The target is a YlxR family protein from Arcanobacterium, possibly one domain of it, and the binder is an antibody Fv. The structures and binding effects described here may be plausible, but all come from computation and none from measurement.

Target sequence: MCSSQCAPTREPVRTCVGCREKSTQRALIRLKLVAGQVMADNEGAIPGRGAWIHPVSSCYDIAQKRHAFARAFKTQSADTRAYAHWLNERGSQASTSHEGG

Starting antibody: VH: DVQLQESGPSLVKPSQTLSLTCSVTGDSITDDEWSWIRKFPGNRLEYMGYVDLDGDINYNPSLKSRISITRDTSKNQYYLDLNSVTTEDTATYYCANLMRFYWGQGTLVTVSA VL: DIVLTQSPATLSVTPGNSVSLSCRASQSVQLDLHWYQQKSHESPRLLIKFAFLLSSGIPSRFSGSGSGTDFTLSINSVETEDFGMYFCQQQEKKPRTFGGGTKLEIK

Modelled complex:
């Protein structure tokens, strides 16, 4: 990440709240908390840091086990059912694919 | 720097239990999923199972009747027991964290009379 | 169980040429498909995570593509150090599974 100037970040790197691997933002989805519901934030990045996750079942499952969603949003509990539904539906979406099937 | 190291016998007789230890340094086993994988002669890899941060277990159904994975959090170690082995269980056994992509060096276990 | 079928089983190539290795899943694994290289007497080395993300320290001549059921590992301008076994691995569905592997060898 750091270059000879150590100031600019041209390719944001985030940590997945599930697997804790660092990835570029292209590989991750931003999460938001809306009325107690964890949701995918598809509309684009808002300034500042957010919670980020690989949009795959393995990362969802371990994030649930470590209570990572509630911790990421600094709340006592977070309902993840909306995100889980979105994740199940994502497998058929073509709008974000850059690779032909 | 996370390191995983397998230890245990390199030779086991048929019908006995194969028992291996994975020693983990640089990370806590209470904080992730920790797996056993084996590679047979002929280069086929088989996922065997994992223990997770809560101590919950996931086993490959093909091994469920014979496999036991346990852990000792005070030693930061987790263990494989494979019961009733046959020569077909001859393989290189790896401990690994497949969520963070860490692998041990592997240990060859030969099952032979 | 999700079966990962890798093809070809063996691929002979002259150094400097480019190759593509196939991994096909019996059911969708979305992007939860990872590629490893394994040389004799070594542990698997992660090349590509989540179908297309190059792992740290891996040369840029390696790339991955695909999603769902059909995945490709590409090696542009194969070098002699690239010969060995290549495995795909999925963890979208339990149990986690590996492909049968592709052996990349010198022609």
């Amino acid at each position: 990440m750091c270059s000879s100037q150590c100031a600019p970040t041209r390719e944001p790197v985030r940590t997945c709240v599930g697997c804790r691997e660092k990835s570029t933002q292209r590989a991750l989805i931003r999460l938001k908390l809306v009325a107690g519901q964890v949701m995918a934030d598809n509309e684009g990045a808002i300034p500042g840091r957010g919670a980020w996750i690989h949009p795959v079942s393995s990362c969802y499952d371990i994030a649930q086990k470590r209570h990572a969603f509630a911790r990421a949003f600094k709340t006592q509990s977070a309902d993840t059912r909306a995100y889980a539904h979105w994740l199940n539906e994502r497998g058929s979406q073509a709008s974000t694919s850059h690779e032909g099937g | 720097d996370v390191q995983l190291q397998e230890s245990g016998p390199s030779l086991v007789k048929p019908s006995q239990t194969l028992s291996l230890t994975c020693s983990v340094t640089g990370d806590s086993i209470t904080d992730d999923e920790w797996s056993w994988i084996r590679k047979f002669p002929g280069n086929r890899l088989e996922y065997m199972g994992y223990v997770d941060l809560d101590g919950d277990i996931n086993y490959n159904p093909s091994l469920k009747s014979r496999i036991s994975i346990t852990r000792d959090t005070s030693k930061n170690q987790y263990y494989l027991d494979l019961n009733s082995v046959t020569t077909e269980d001859t393989a290189t056994y790896y401990c690994a964290n497949l969520m963070r992509f860490y692998w041990g060096q592997g240990t060859l276990v030969t099952v032979s009379a | 169980d999700i079966v990962l079928t890798q093809s070809p089983a063996t691929l002979s190539v002259t150094p400097g040429n480019s190759v593509s290795l196939s991994c096909r899943a019996s059911q969708s694994v979305q992007l939860d498909l990872h590629w490893y290289q394994q040389k004799s007497h070594e542990s698997p080395r992660l090349l590509i995570k989540f179908a297309f993300l190059l792992s740290s320290g891996i040369p840029s001549r390696f790339s991955g593509s695909g999603s769902g059921t059909d995945f490709t590992l590409s090696i542009n301008s194969v070098e002699t150090e690239d010969f060995g076994m290549y495995f795909c691995q999925q963890q979208e569905k339990k149990p986690r599974t590996f492909g049968g592997g592709t052996k990349l060898e010198i022609k």

Each chain is numbered sequentially, without an antibody numbering scheme. Antibody residues are marked heavy or light, and all others belong to the target.

The site spans helices, strands and loops. The heavy chain meets the basic residues R20, K65 and R66 with aspartates, while the light chain lies over H54, V56, S57 and S58. Both chains reach E21 and C59. Each mutant is compared with the parent sequence, meaning the best design up to that point.

## Mutant 1: light Q91N

Light Q91N is expected to reduce affinity. This CDR-L3 position only grazes target S58, before and after it is shortened. Elsewhere, heavy E33 loses its packing on I62, so the effect may be indirect. The parent sequence is kept.

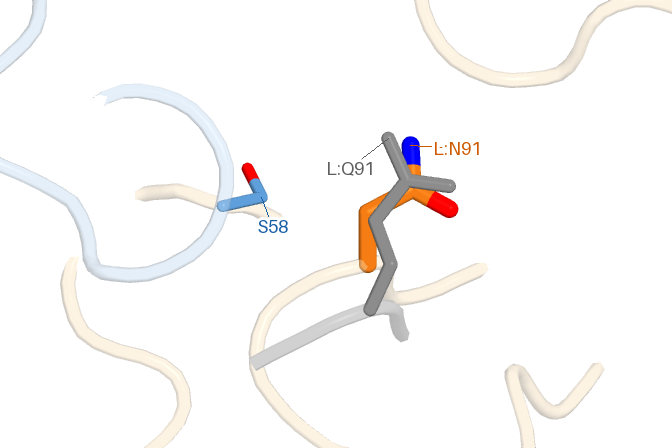
Light Q91N beside target S58, with the old side chain gray, the new one orange and target residues blue. In every panel, a dashed line is a polar contact in that particular model; a bond that most other predictions lack is treated as absent in the text.

## Mutant 2: heavy D31N/heavy L53D/light D32N

Heavy D31N/heavy L53D/light D32N underperforms badly in silico and cannot be placed reliably on the target. In the parent sequence, heavy D31 forms salt bridges with R20 and R66, heavy L53 rests against K65 and R66, and light D32 hydrogen bonds to S58. Removing two charges and making a hydrophobic residue acidic could disturb any of these, so no single mutation can be blamed.

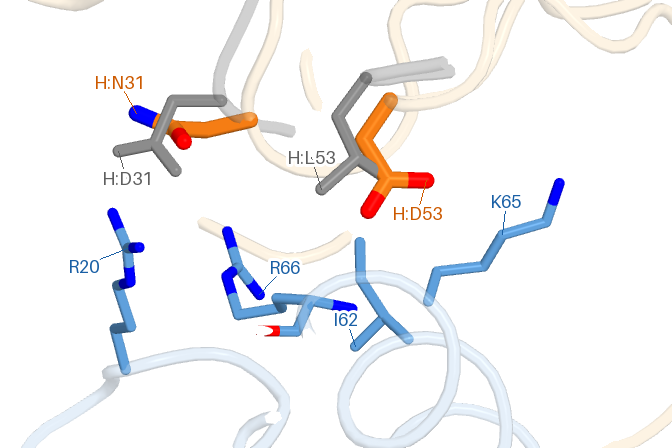
Heavy L53D and heavy D31N, laid onto the parent pose, near target R20, I62, K65 and R66.

## Mutant 3: heavy R100E

Heavy R100E is expected to reduce affinity sharply. The CDR-H3 arginine lies along target R20 and E21 and forms a salt bridge with E21, whereas the mutant has no dependable binding mode. Glutamate probably turns that attraction into repulsion. Even beside a basic patch, the nearest partner can decide which charge fits.

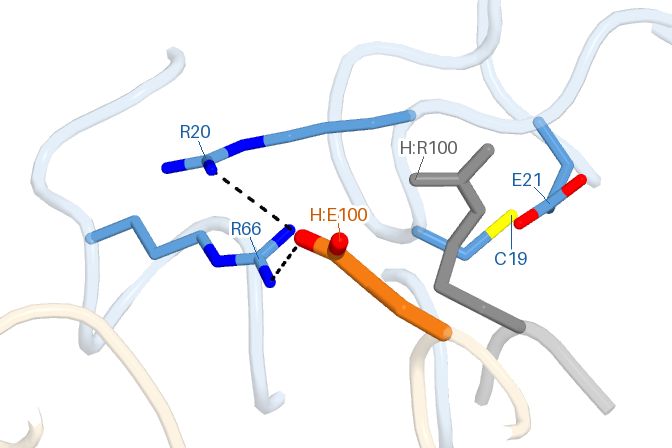
Heavy R100E with target C19, R20, E21 and R66.

## Mutant 4: light E92P

With light E92P, the antibody underperforms in silico. The CDR-L3 glutamate sits against target S57 and hydrogen bonds to both its side chain and its backbone. Proline has no polar side chain and makes only glancing contact, which likely explains the decline. Light Q30 picks up a bond to the S57 backbone but leaves G91, and heavy E33 leaves I62.

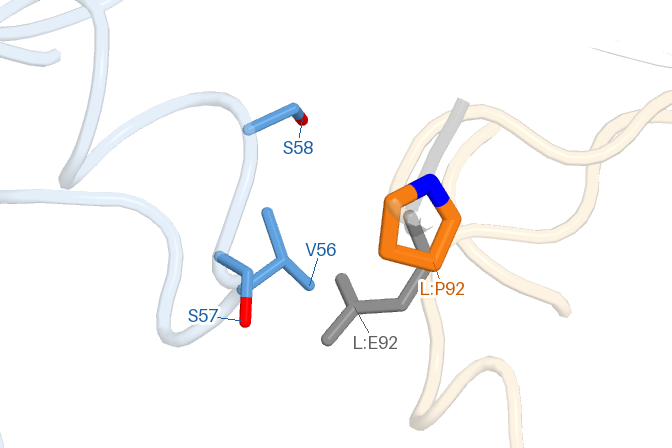
Light E92P with target V56, S57 and S58.

## Mutant 5: heavy E33Q

Heavy E33Q is expected to enhance affinity. Both side chains at this CDR-H1 position pack against target I62, and the glutamate has no salt bridge to lose. A neutral amide of similar shape is probably easier to bury beside an isoleucine, because a charge is costly to strip of water. This mutant becomes the parent sequence.

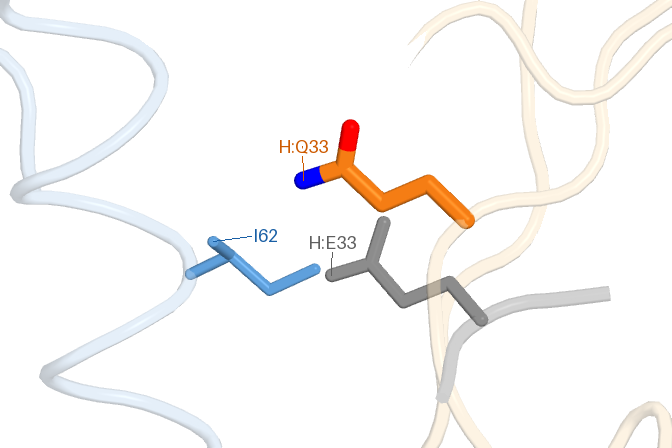
Heavy E33Q beside target I62.

## Mutant 6: heavy I29V/light S55A/light Q91N

Heavy I29V/light S55A/light Q91N outperforms the parent sequence in silico. Neither heavy 29 nor light 55 makes lasting contact with the target, light 91 still just brushes S58, and heavy M99 loses its contact with I62. These contacts do not explain the gain. Light Q91N was unfavorable alone in mutant 1, so its effect may depend on context, or the other mutations may outweigh it. All three are carried forward.

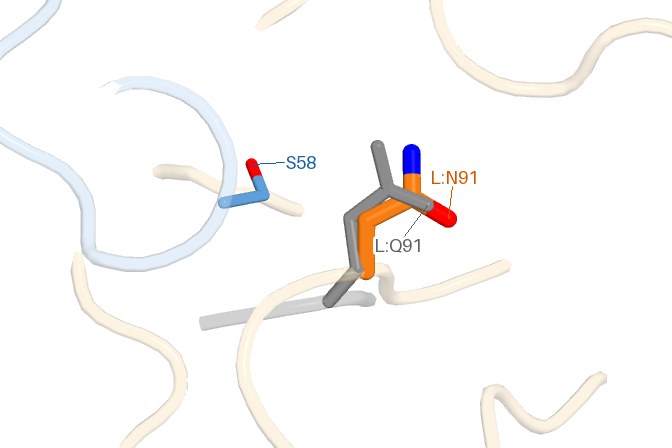
Light Q91N beside target S58.

## Mutant 7: heavy D52N/light L31F/light E92L

A large reduction in affinity is expected from heavy D52N/light L31F/light E92L, and the model settles on no clear pose. Asparagine cannot keep the salt bridge from heavy D52 to K65, and leucine cannot make the side-chain hydrogen bonds of light E92 to S57. Phenylalanine also adds bulk where light L31 skims V56, R90 and H98. Any of these could contribute, and the parent sequence stays.

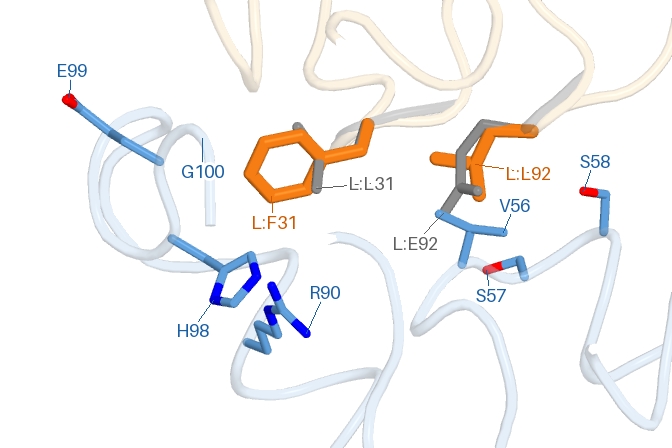
Light E92L and light L31F, laid onto the parent pose, near target V56, S57, S58, R90 and H98.

## Mutant 8: light Q30L

Light Q30L outperforms in silico. The CDR-L1 glutamine packs only on target G91, while leucine also reaches V56 and R90. Its neighbor, light L31, now settles against P55 and V56. Valine, proline and the aliphatic stem of arginine offer nonpolar surface, which plausibly suits leucine better than an amide. The mutation joins the parent sequence.

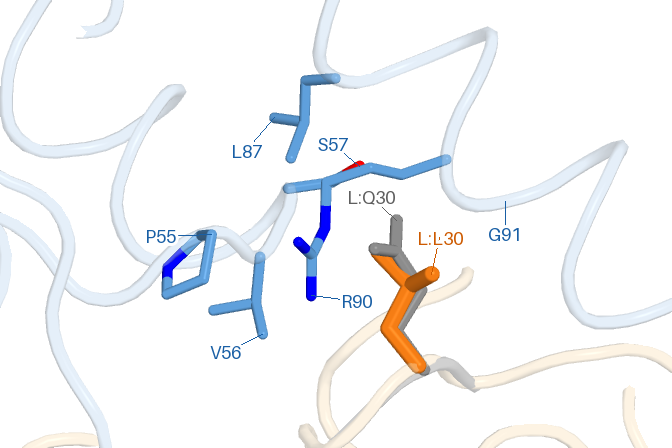
Light Q30L with target P55, V56, S57, L87, R90 and G91.

## Mutant 9: light L31S

Light L31S is expected to leave affinity about the same. Serine gives up the leucine's packing on target P55 and V56, keeping only a faint touch on V56. That packing therefore seems dispensable, which suggests that the gain in mutant 8 comes mainly from light L30 itself. The parent sequence retains leucine.

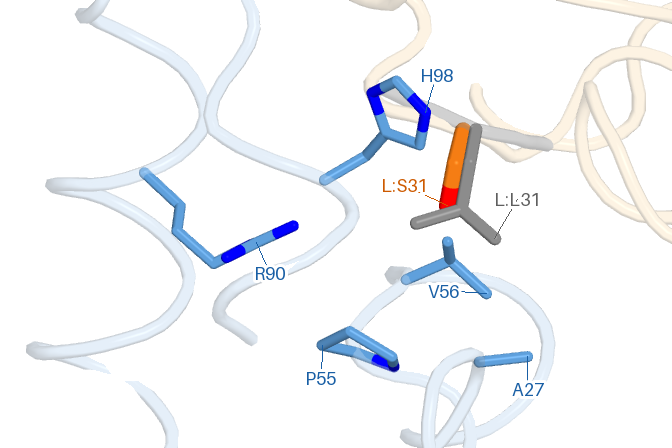
Light L31S with target A27, P55, V56, R90 and H98.

## Mutant 10: light E92Q

In silico, light E92Q performs on a par with the parent sequence. Glutamine reproduces the glutamate's packing and hydrogen bonds at target S57. Taken with the proline result, this suggests that the position needs a hydrogen-bonding group at the right reach, with charge optional. Glutamate is kept.

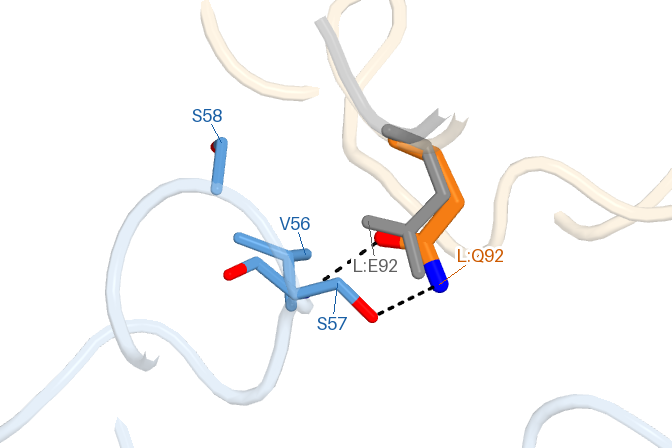
Light E92Q with target V56, S57 and S58.

## Mutant 11: heavy M99I

Heavy M99I is expected to reduce affinity. The CDR-H3 methionine spreads over target C19, S58 and C59, but isoleucine holds only C19. Though also hydrophobic, it is shorter and branches near the backbone, so it probably cannot fill the same space. Heavy R100 gains a bond to the C19 backbone, while light L31 comes off P55 and V56. Methionine stays.

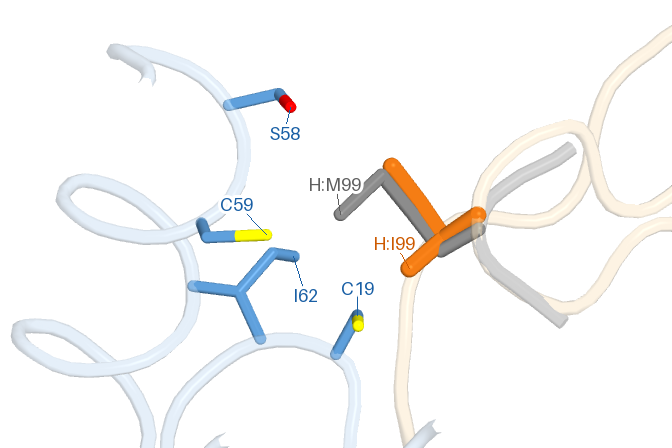
Heavy M99I with target C19, S58, C59 and I62.

## Mutant 12: light N91T

Light N91T falls far behind the parent sequence in silico. The asparagine scarcely meets target S58, yet with threonine the complex has no trustworthy pose. So slight a contact cannot account for this. One possibility is that a β-branched side chain disturbs CDR-L3 or its fit against neighboring loops.

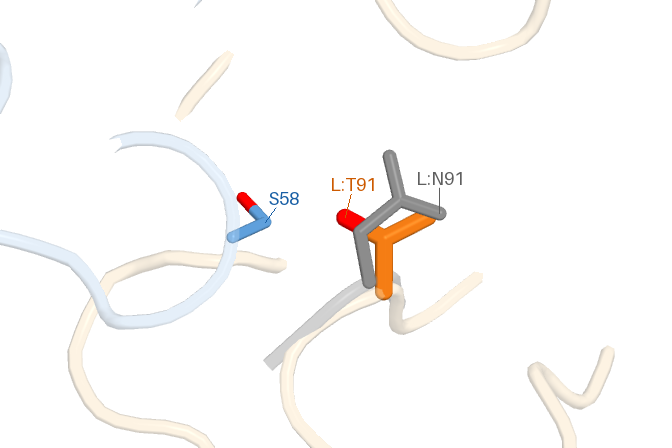
Light N91T beside target S58.

## Mutant 13: light D32S

For light D32S, a steep reduction in affinity is expected. The CDR-L1 aspartate packs on target V56 and hydrogen bonds to S58. Serine keeps the packing but loses the bond, perhaps because it is too short. Heavy Q33 also leaves I62, heavy M99 leaves C59 and light L31 leaves P55, although heavy D52 gains packing on K65. The bond to S58 may help position both chains.

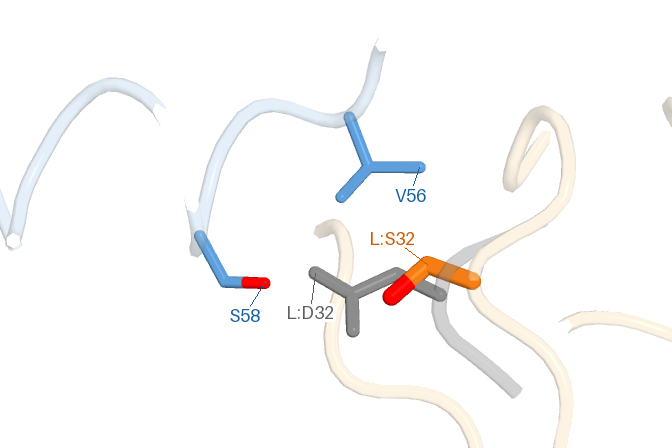
Light D32S with target V56 and S58.

## Mutant 14: light F50L

Light F50L underperforms by a wide margin in silico. In the parent sequence, this CDR-L2 ring contacts target C19, H54 and C59. Leucine keeps H54 and reaches V56 but misses both cysteines. Heavy M99 loses C19, heavy F101 loses E21 and light L31 loses P55, and a new bond from light S28 to the G91 backbone does not compensate. Hydrophobicity alone seems insufficient without the ring's size and shape.

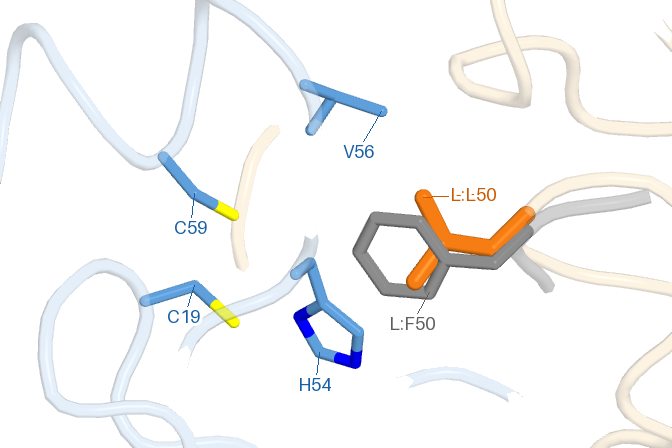
Light F50L with target C19, H54, V56 and C59.

## Mutant 15: heavy R100G/light D32L/light F50L

Heavy R100G/light D32L/light F50L is expected to reduce affinity greatly, and no convincing complex emerges. The mutations remove the side chains that bridge to E21, bond to S58 and cover the cysteines. Light F50L is already strongly unfavorable alone, so this mutant says little about the other two.

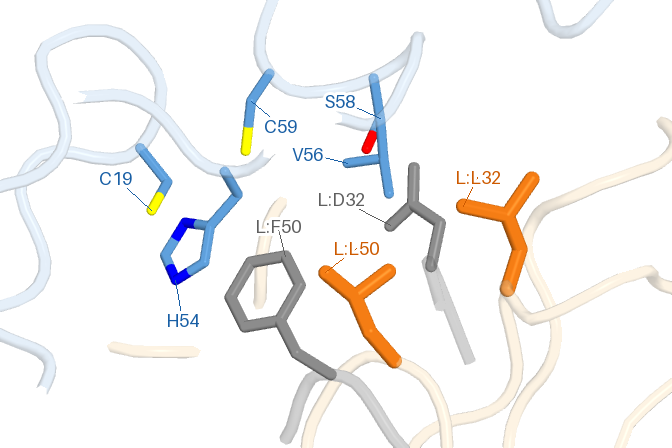
Light F50L and light D32L with target C19, H54, V56, S58 and C59.

## Mutant 16: heavy L53I/heavy M99Y/light S28G

In silico, heavy L53I/heavy M99Y/light S28G underperforms markedly. Heavy I53 trades K65 for I62, and light G28 loses most of the serine's contact with S95. Heavy Y99 gains I62 and a bond to the S58 backbone but gives up C59. Heavy D31 loses its salt bridges to R20 and R66, though it gains a backbone bond to R66 and heavy D27 now pairs with R20. The new contacts apparently fail to offset the lost ones, and the cause cannot be assigned to one mutation.

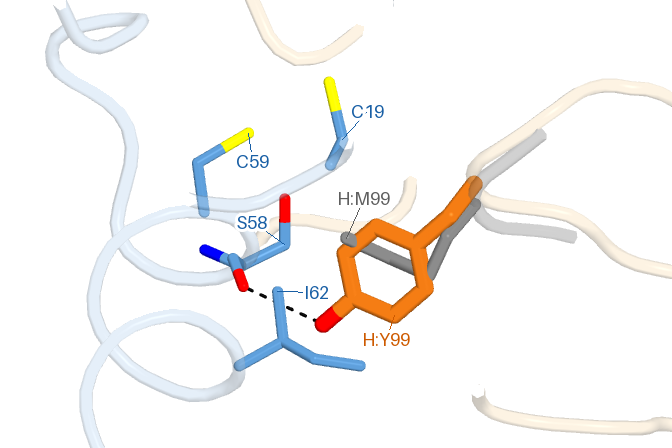
Heavy M99Y with target C19, S58, C59 and I62.

## Mutant 17: heavy D32W/light L31I/light F50S

Heavy D32W/light L31I/light F50S is expected to reduce affinity substantially. Heavy W32 exchanges a salt bridge to R66 for broad packing on C19, R20, I62 and R66, and heavy D31 loses its bridge to R20. Light I31 moves from P55 and V56 to A27, while light S50 leaves the cysteines and only grazes H54. Losing the ring is a likely contributor, given mutant 14, but the effect of tryptophan is not isolated.

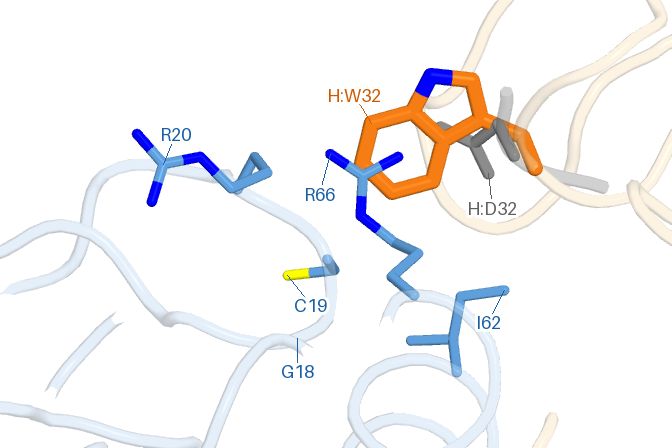
Heavy D32W with target G18, C19, R20, I62 and R66.

## Mutant 18: heavy D32V/light L30T/light F50Y

The combination heavy D32V/light L30T/light F50Y strongly underperforms in silico. Heavy V32 touches C19 instead of pairing with R66, and light T30 only skims the surface that leucine covered. Light Y50 contacts H54 and V56 but neither cysteine, hinting that an aromatic ring alone may not suffice. The salt bridges from heavy D31 to R20 and heavy D54 to K65 vanish, and heavy R100 comes close to the like-charged R66. These effects cannot be separated, and the parent sequence is unchanged.

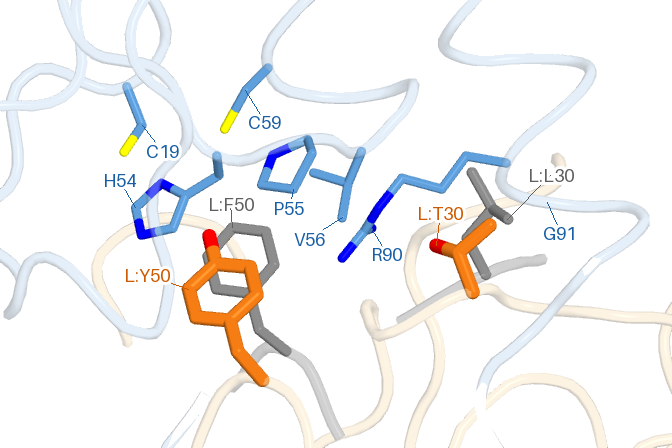
Light F50Y and light L30T with target C19, H54, P55, V56, C59, R90 and G91.

## What the predictions favor

The best design overall is mutant 8, which carries heavy I29V/heavy E33Q/light Q30L/light S55A/light Q91N. It far outperforms the starting antibody in silico, and its interface is modelled with confidence.

Final antibody: VH: DVQLQESGPSLVKPSQTLSLTCSVTGDSVTDDQWSWIRKFPGNRLEYMGYVDLDGDINYNPSLKSRISITRDTSKNQYYLDLNSVTTEDTATYYCANLMRFYWGQGTLVTVSA VL: DIVLTQSPATLSVTPGNSVSLSCRASQSVLLDLHWYQQKSHESPRLLIKFAFLLASGIPSRFSGSGSGTDFTLSINSVETEDFGMYFCQQNEKKPRTFGGGTKLEIK

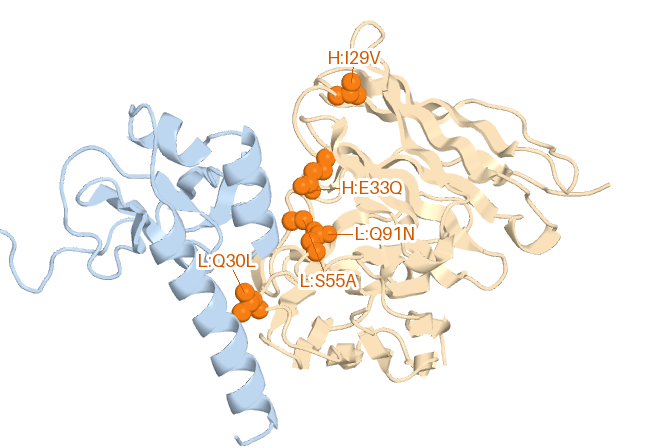
The final complex, with the target pale blue, the antibody pale orange and the side chains that differ from the start as orange spheres.

The predictions favor keeping arginine at heavy 100 opposite E21, aspartate at light 32 to bond with S58, and phenylalanine at light 50 with methionine at heavy 99 over C19 and C59. Aspartates at heavy 31, 32, 52, 54 and 56 complement R20, K65 and R66, although none was tested alone. Light K49 also pairs with E21 but was never mutated.

Where the target is nonpolar, uncharged side chains fare better: glutamine at heavy 33 against I62, and leucine at light 30 against V56, R90 and G91. Light 92 accepts either glutamate or glutamine to bond with S57, and light 31 tolerates serine.

The predictions argue against an acid at heavy 100, proline at light 92, serine at light 32, and shorter, branched hydrophobic replacements at heavy 99 or light 50. Threonine at light 91 is also best avoided, even though that position hardly meets the target.